The target is a tRNA (cytidine(34)-2'-O)-methyltransferase from Alphaproteobacteria, or possibly one domain of it.

Target sequence: MVGSLIMRIALFQPGIPQNVGACIRLTACFGLGLDVIEPCSFPLNDKSLKRAALDYGSLSHLTRHDSWETFLKAPERVDGRLLLFTTKGATPFHRFSFEPGDTLLFGNESRGAPEEVHAAAHGRIVIPIRPEARSMNLATTAAMALGEALRQTGGFPEAG

Starting binder, a 63-residue minibinder: GRFPDVDEIFENRPLYEDLDLAGARKALRAFVEENPDEDDDDEYSDEELDQHVLNIRKLLKQQ

This is the structural model for those sequences.
């Protein structure tokens, strides 16, 4: 197996800087990679990302991909599964079996993901919520997904 | 100011696709100035806004 298998969060063209900042902090807390797939509707630059991430000065775990195709071929994720969080034809996340090299992919907050992204996914996962509820915040959704995935794979860091 | 979200970009497609780069930059700057946020002390250079217009155009090509 080439390189270390680590779980990753990937954001497809996120539209809200605060959600990206929250995911930067989330993945940093667990020593995980974060992929952001451009283009985004706001400038994805160091100034905006550091502001959105608040106390975290390092962005070394963040990879910015200038296109979907570049992300698909990225060496750090290509050997793992690509799992799209979506309501379309999806398995509930608590019934899905996660693996250490999985990439947990989340679509744009308002538009989700286009068909080519759906077609490339190795699995589709949903976090079930009440039928009458509005959708959850992107970063909250990512945190819940990661919590279950790390629980299953034994990926939580040792307590200090 | 805040930048237009993806829905606002699609609703105003001609401002970003049908004008030359300088015209699209002016439209983008006007939007940012008309939509203040907590970080309104930020200024963006013409080059920074031009680069973002190019990103907006990439978004508009998605189907």
């Amino acid at each position: 197996m080439v390189g270390s298998l680590i779980m990753r969060i990937a954001l497809f063209q996120p539209g809200i800087p605060q959600n990206v900042g929250a995911c930067i902090r989330l993945t940093a807390c667990f020593g995980l990679g974060l992929d952001v797939i451009e283009p985004c509707s706001f400038p994805l630059n160091d100034k905006s990302l550091k502001r959105a991430a608040l106390d975290y000065g390092s962005l070394s775990h963040l990879t910015r991909h200038d296109s979907w195709e570049t992300f698909l071929k990225a060496p750090e994720r290509v050997d793992g599964r690509l799992l799209l969080f979506t309501t379309k034809g999806a398995t509930p996340f608590h019934r899905f079996s996660f693996e250490p090299g999985d990439t947990l992919l989340f679509g744009n907050e308002s538009r989700g993901a286009p068909e080519e992204v759906h077609a490339a996914a190795h699995g589709r996962i949903v976090i079930p919520i009440r039928p009458e509820a509005r959708s959850m915040n992107l970063a909250t959704t990512a945190a819940m997904a990661l919590g279950e995935a790390l629980r299953q794979t034994g990926g939580f860091p040792e307590a200090g | 100011g805040r930048f237009p979200d993806v829905d606002e970009i699609f609703e105003n497609r001609p401002l970003y696709e049908d004008l030359d780069l300088a015209g699209a930059r002016k439209a983008l700057r006007a939007f940012v100035e008309e939509n203040p946020d907590e970080d309104d002390d930020d200024e963006y250079s013409d080059e920074e806004l031009d680069q973002h217009v190019l990103n907006i155009r990439k978004l508009l090509k998605q189907q």

The site is mostly loops, including the target's Q13, the stretch from P39 to P43, and R111, with K47 and R51 on a helix. All structures and affinity changes here come from computer prediction, with none measured at the bench. Each variant is built on the best design so far, the parent, and compared with it.

## Variant 1: position 42

Binder loop residue D42 forms a salt bridge with target R51. What does D42->L do?

Prediction: Affinity is about the same, so the parent stays. Leucine packs against target K47 and R51 while binder D41 takes over the bridge, which may explain the even trade.

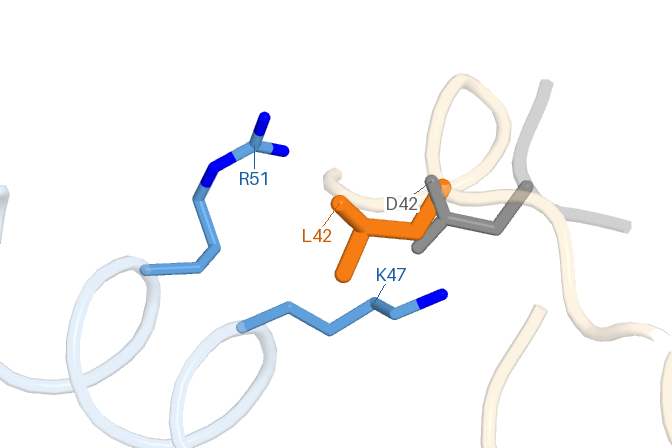
D42->L beside target K47 and R51, with the old side chain gray, the new one orange and target residues blue. Only one of the repeated predictions is pictured each time, with dashes for its possible hydrogen bonds; the discussion ignores those that don't recur across predictions.

## Variant 2: position 39

In the same loop, D39 lies against target R51 and pairs with its charge. Does D39->E matter?

Prediction: The variant ranks level with the parent and is dropped. E39 hydrogen-bonds to target Q18 and, through backbone, to R51. Binder D40 picks up the bridge, so the acids seem able to substitute for one another.

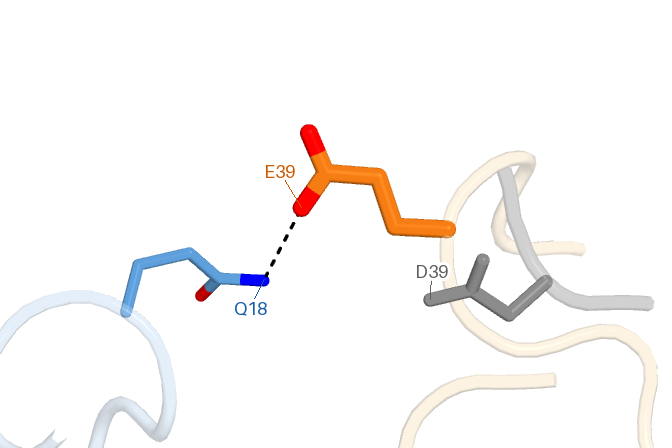
D39->E near target Q18, with the old binder laid onto the new pose.

## Variant 3: positions 7 and 59

D7, in the binder's first helix, bridges to target R111; L59, in its third, rests on target P39 and S41. What follows from D7->N with L59->F?

Prediction: Predicted affinity is far lower, and the binder finds no reliable placement. The lost charge, the bulkier ring or both could be responsible.

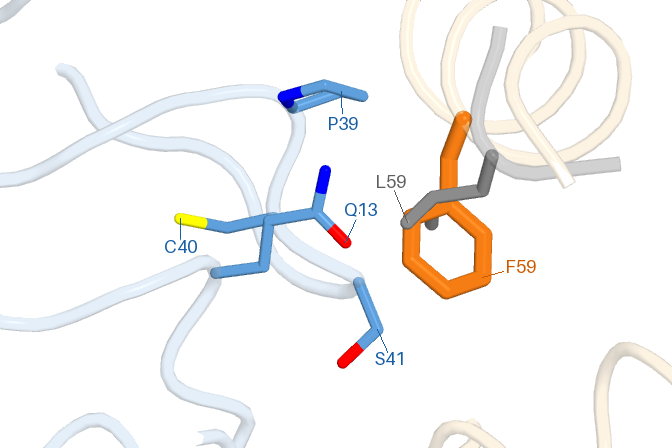
L59->F with target Q13, P39, C40 and S41.

## Variant 4: positions 6 and 42

V6, in the first helix, leans on target R111, and D42 bridges to target R51. How does V6->I fare alongside D42->L?

Prediction: The pair is expected to enhance affinity and becomes the parent. I6 still meets R111, and the loop contacts shift as in variant 1. Since D42->L alone was neutral, the gain plausibly comes from isoleucine's larger nonpolar surface, alone or in combination.

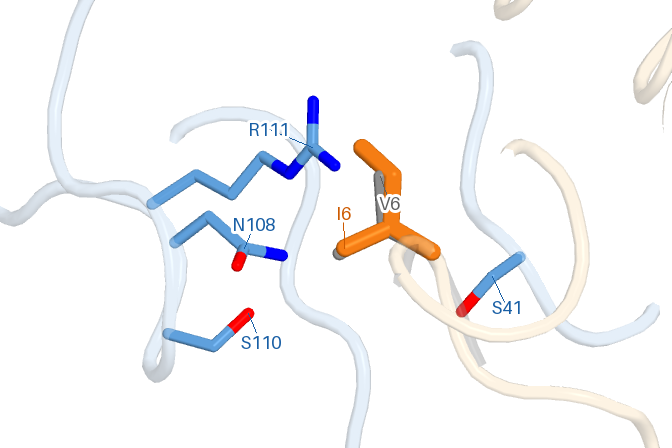
V6->I among target S41, N108, S110 and R111.

## Variant 5: position 43

Binder loop residue E43 makes a backbone hydrogen bond with target K47. What about shortening it with E43->D?

Prediction: Expected affinity hardly moves, and E43 stays. The bond persists, probably because it does not depend on side-chain length.

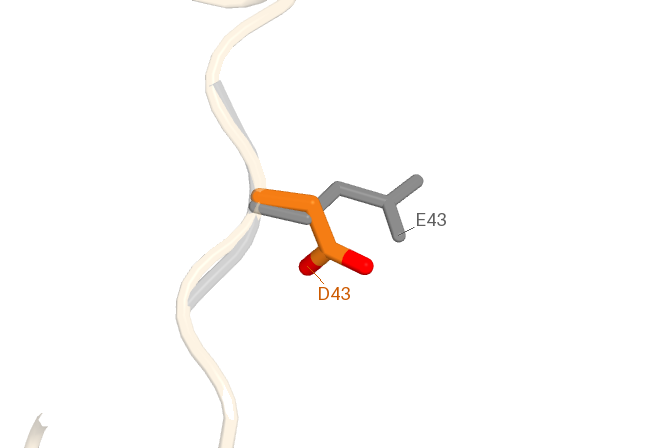
E43->D, with no target residue close enough to be drawn.

## Variant 6: positions 5 and 58

Binder loop residue D5 only grazes target S41, while K58, in the third helix, lies on target P39. What do D5->T and K58->R bring?

Prediction: Predicted affinity is higher, and both edits carry forward. T5 remains marginal, whereas R58 keeps P39 and adds a hydrogen bond to the backbone of target D66. Arginine's reach is a likely explanation, though neither edit is tested alone.

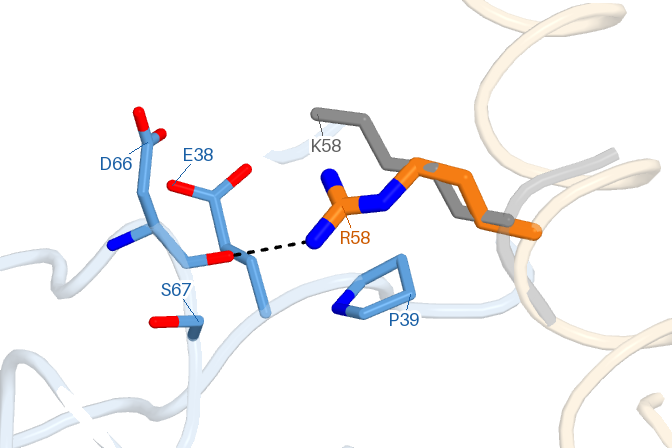
K58->R near target E38, P39, D66 and S67.

## Variant 7: positions 41 and 44

In the binder's acidic loop, D41 bridges to target R51 and Y44 covers target P43 and K47. How do D41->E and Y44->F compare?

Prediction: They rank about the same as the parent, which stands. E41 loses steady contact, while F44 packs as tyrosine did. Both that bridge and the hydroxyl appear dispensable.

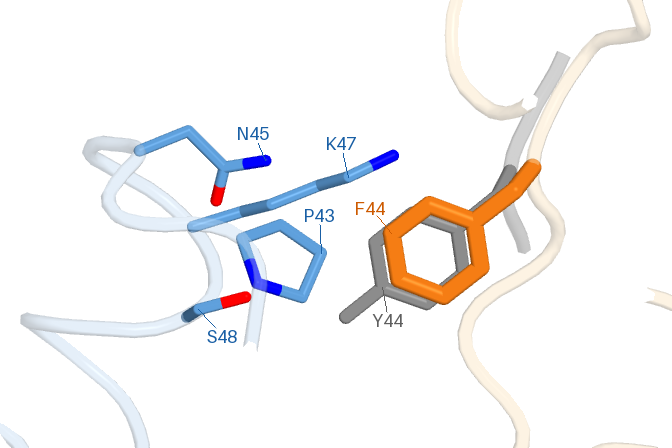
Y44->F beside target P43, N45, K47 and S48.

## Variant 8: positions 4 and 52

Binder loop residue P4 brushes target S41. H52, in the third helix, hydrogen-bonds to that serine's backbone and contacts target S41, F42 and P43. What happens with P4->H and H52->I?

Prediction: This variant ranks worse and is discarded. H4 gains a backbone hydrogen bond to S41, and I52 keeps the packing but has no polar group to offer. That lost bond may be the cost, although contacts also shift elsewhere, including the loss of binder D39's bridge.

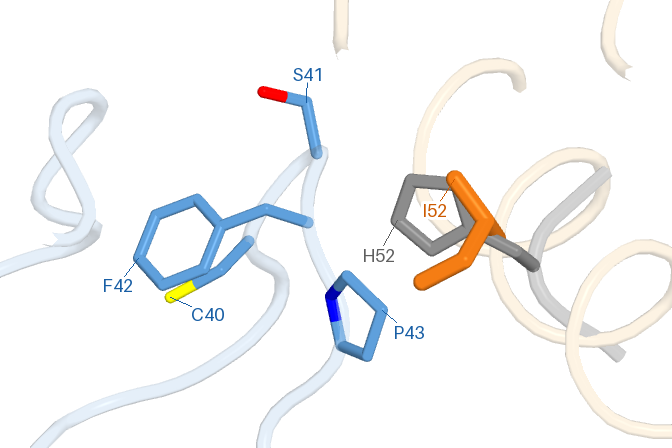
H52->I against target C40, S41, F42 and P43.

## Variant 9: positions 4 and 59

Binder P4 is at the fringe of target S41, and L59 sits on target P39 and S41. What of P4->N with L59->P?

Prediction: The edits are expected to reduce affinity sharply, with no trustworthy pose emerging. Proline tends to disrupt helices, making L59->P the likelier cause, but it is not isolated.

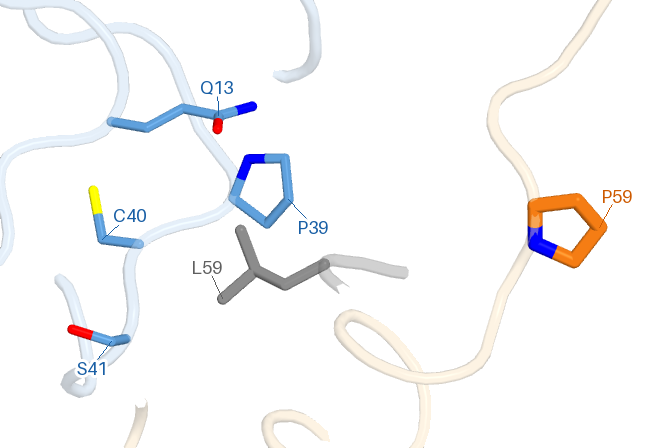
L59->P near target Q13, P39, C40 and S41, with the variant laid onto the earlier design's pose.

## Variant 10: position 40

D40, in the binder's acidic loop, has no lasting target contact. What does D40->F change?

Prediction: Predicted affinity is essentially unchanged, so D40 remains. The ring reaches target P17, S48, R51 and A52, but binder D39 and D41 lose their bridges to R51, perhaps cancelling the gain.

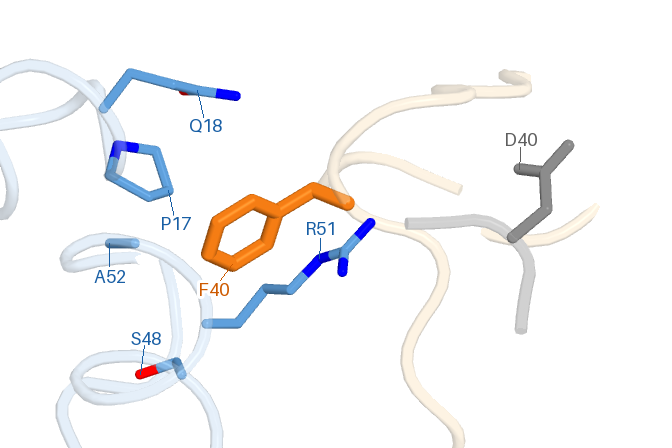
D40->F with target P17, Q18, S48, R51 and A52, the old binder laid onto the new pose.

## Variant 11: positions 7 and 42

Binder D7 hydrogen-bonds to target S110 as well as bridging to R111, and L42 lies against target R51. Where do D7->H and L42->M lead?

Prediction: The variant ranks far worse. H7 holds no steady contact; M42 packs on target K47 and R51, while neighboring loop contacts disappear. Position 42 has tolerated both aspartate and leucine, so suspicion falls on losing D7, without proof.

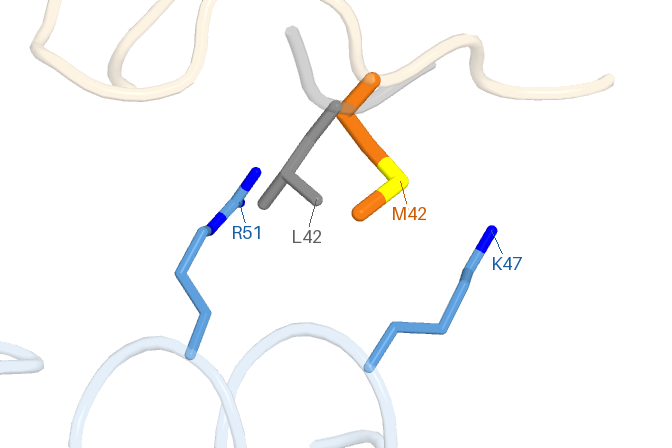
L42->M beside target K47 and R51.

## Variant 12: position 52

Binder H52 sits against target S41, F42 and P43, bonding to the S41 backbone. What does H52->Q do?

Prediction: Affinity is expected to rise, and this becomes the parent. Q52 hydrogen-bonds to the backbone of both C40 and S41 while still packing on F42 and P43; binder E38 also gains a bond to target Q18. A flexible amide, able to donate and accept, probably suits this exposed backbone.

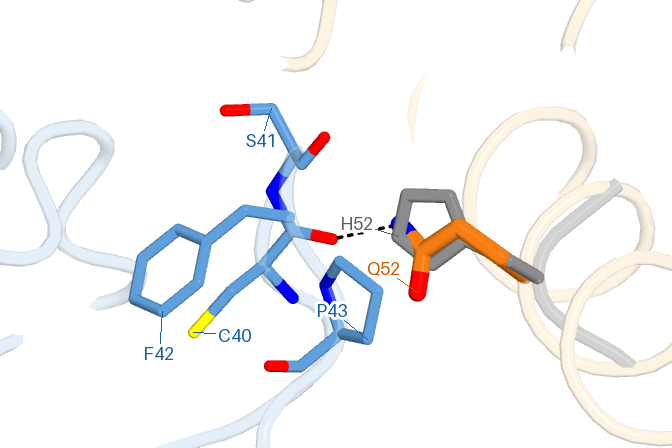
H52->Q against target C40, S41, F42 and P43.

## Variant 13: position 40

Binder D40 still lacks a steady partner. How does D40->F fare in this parent?

Prediction: It ranks no differently and is set aside. F40 meets target P17, S48 and R51, but binder D39 lets go of R51 and E38 of target Q18, apparently another exchange.

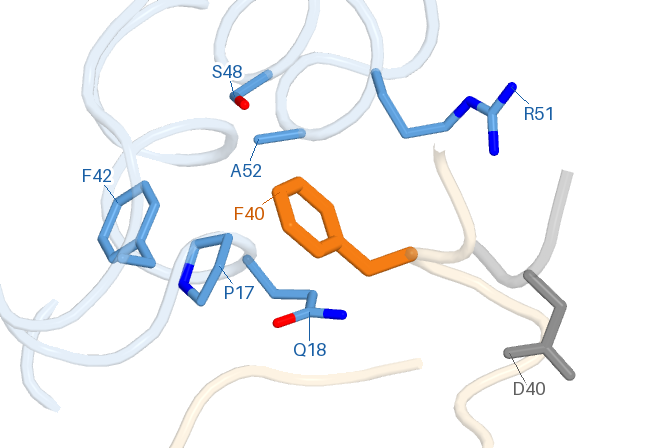
D40->F near target P17, Q18, S48 and R51, with the old binder laid onto the new pose.

## Variant 14: positions 22 and 40

Neither A22, in the binder's second helix, nor D40 steadily touches the target. What if A22->E joins D40->F?

Prediction: Expected affinity holds level, and neither is kept. E22 finds no partner, and F40 makes much the same trade as before.

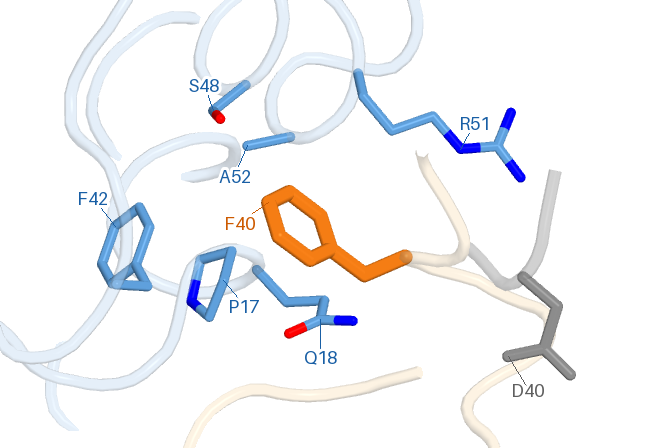
D40->F by target P17, F42, S48 and R51, with the old binder laid onto the new pose.

## Variant 15: positions 58 and 62

In the binder's third helix, R58 contacts target P39 and the D66 backbone, and Q62 hydrogen-bonds to target Q13. What results from R58->K with Q62->Y?

Prediction: Predicted affinity is lower, so the parent stays. K58 retains only P39, and Y62 packs on Q13 and P39 without the hydrogen bond. The added packing seems not to repay the lost polar contacts, though the edits cannot be separated.

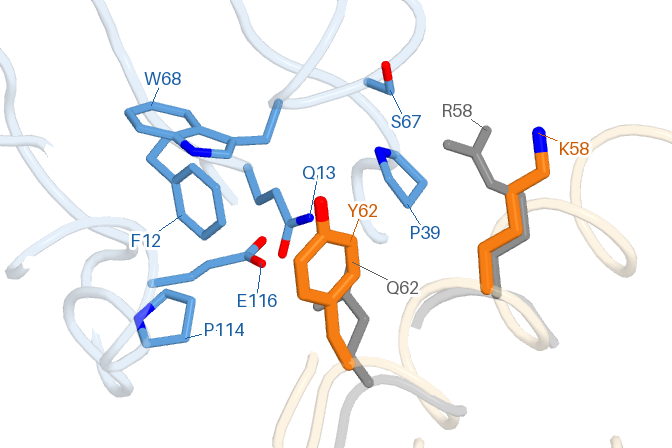
Q62->Y and R58->K near target Q13, P39, S67 and W68.

## Variant 16: position 59

Binder L59 packs against target P39 and S41. What is the effect of L59->E alone?

Prediction: It ranks far worse, and the model cannot dock it with confidence. A charge is probably costly against this uncharged patch. Together with the phenylalanine and proline variants, this suggests a need for a medium-sized, nonpolar residue that suits a helix.

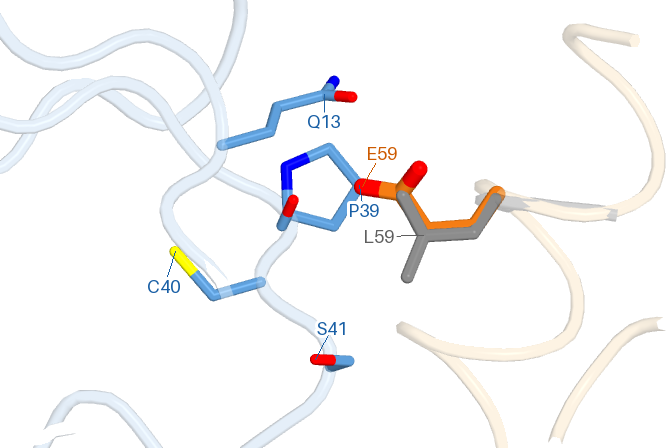
L59->E near target Q13, P39, C40 and S41, with the variant laid onto the earlier design's pose.

## Variant 17: positions 23 and 40

G23, in the binder's second helix, makes no steady target contact, nor does D40. What comes of G23->E with D40->F?

Prediction: No real change in affinity is expected, and the parent stands. E23 stays out of the interface, while F40 again gains packing as binder E38 and D39 lose their side-chain contacts.

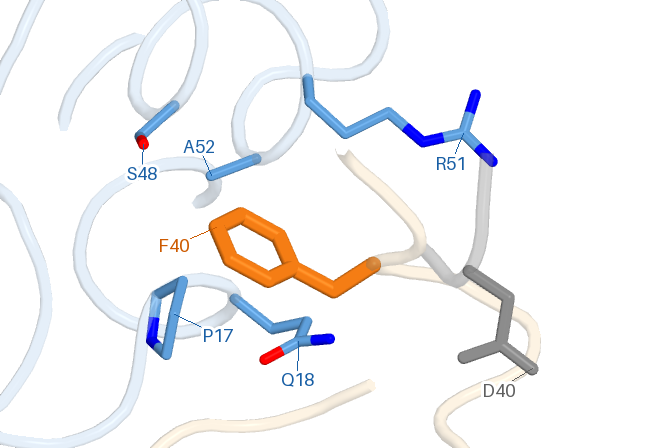
D40->F with target P17, Q18, S48, R51 and A52, the old binder laid onto the new pose.

## The resulting design

The best design is variant 12, carrying D5->T, V6->I, D42->L, H52->Q and K58->R. It ranks far better than the start, with a confidently predicted interface.

Final sequence: GRFPTIDEIFENRPLYEDLDLAGARKALRAFVEENPDEDDDLEYSDEELDQQVLNIRRLLKQQ

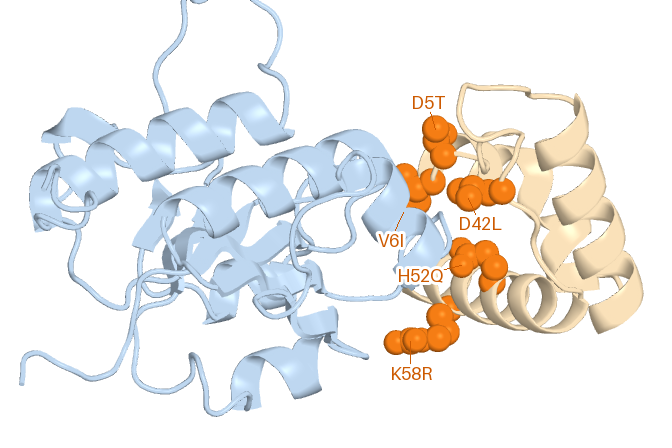
The final complex, with the target pale blue, the binder pale orange and the side chains that differ from the start as orange spheres.

What does this target want? Along its P39 to P43 loop, the predictions favor leucine at binder position 59 and glutamine at 52 to bond with the backbone. Less certainly, they favor arginine at 58 reaching target D66 and glutamine at 62 meeting target Q13. At target R111, they point to an acid at binder position 7 with isoleucine at 6. Binder F3, I9 and F10 add nonpolar packing but are untested.

The acidic loop facing target K47 and R51 is more forgiving, and extra bulk there tends only to trade contacts. The predictions argue against a charge at binder position 59 and, from paired edits, against a ring or proline there, losing the acid at 7, or a purely nonpolar side chain at 52.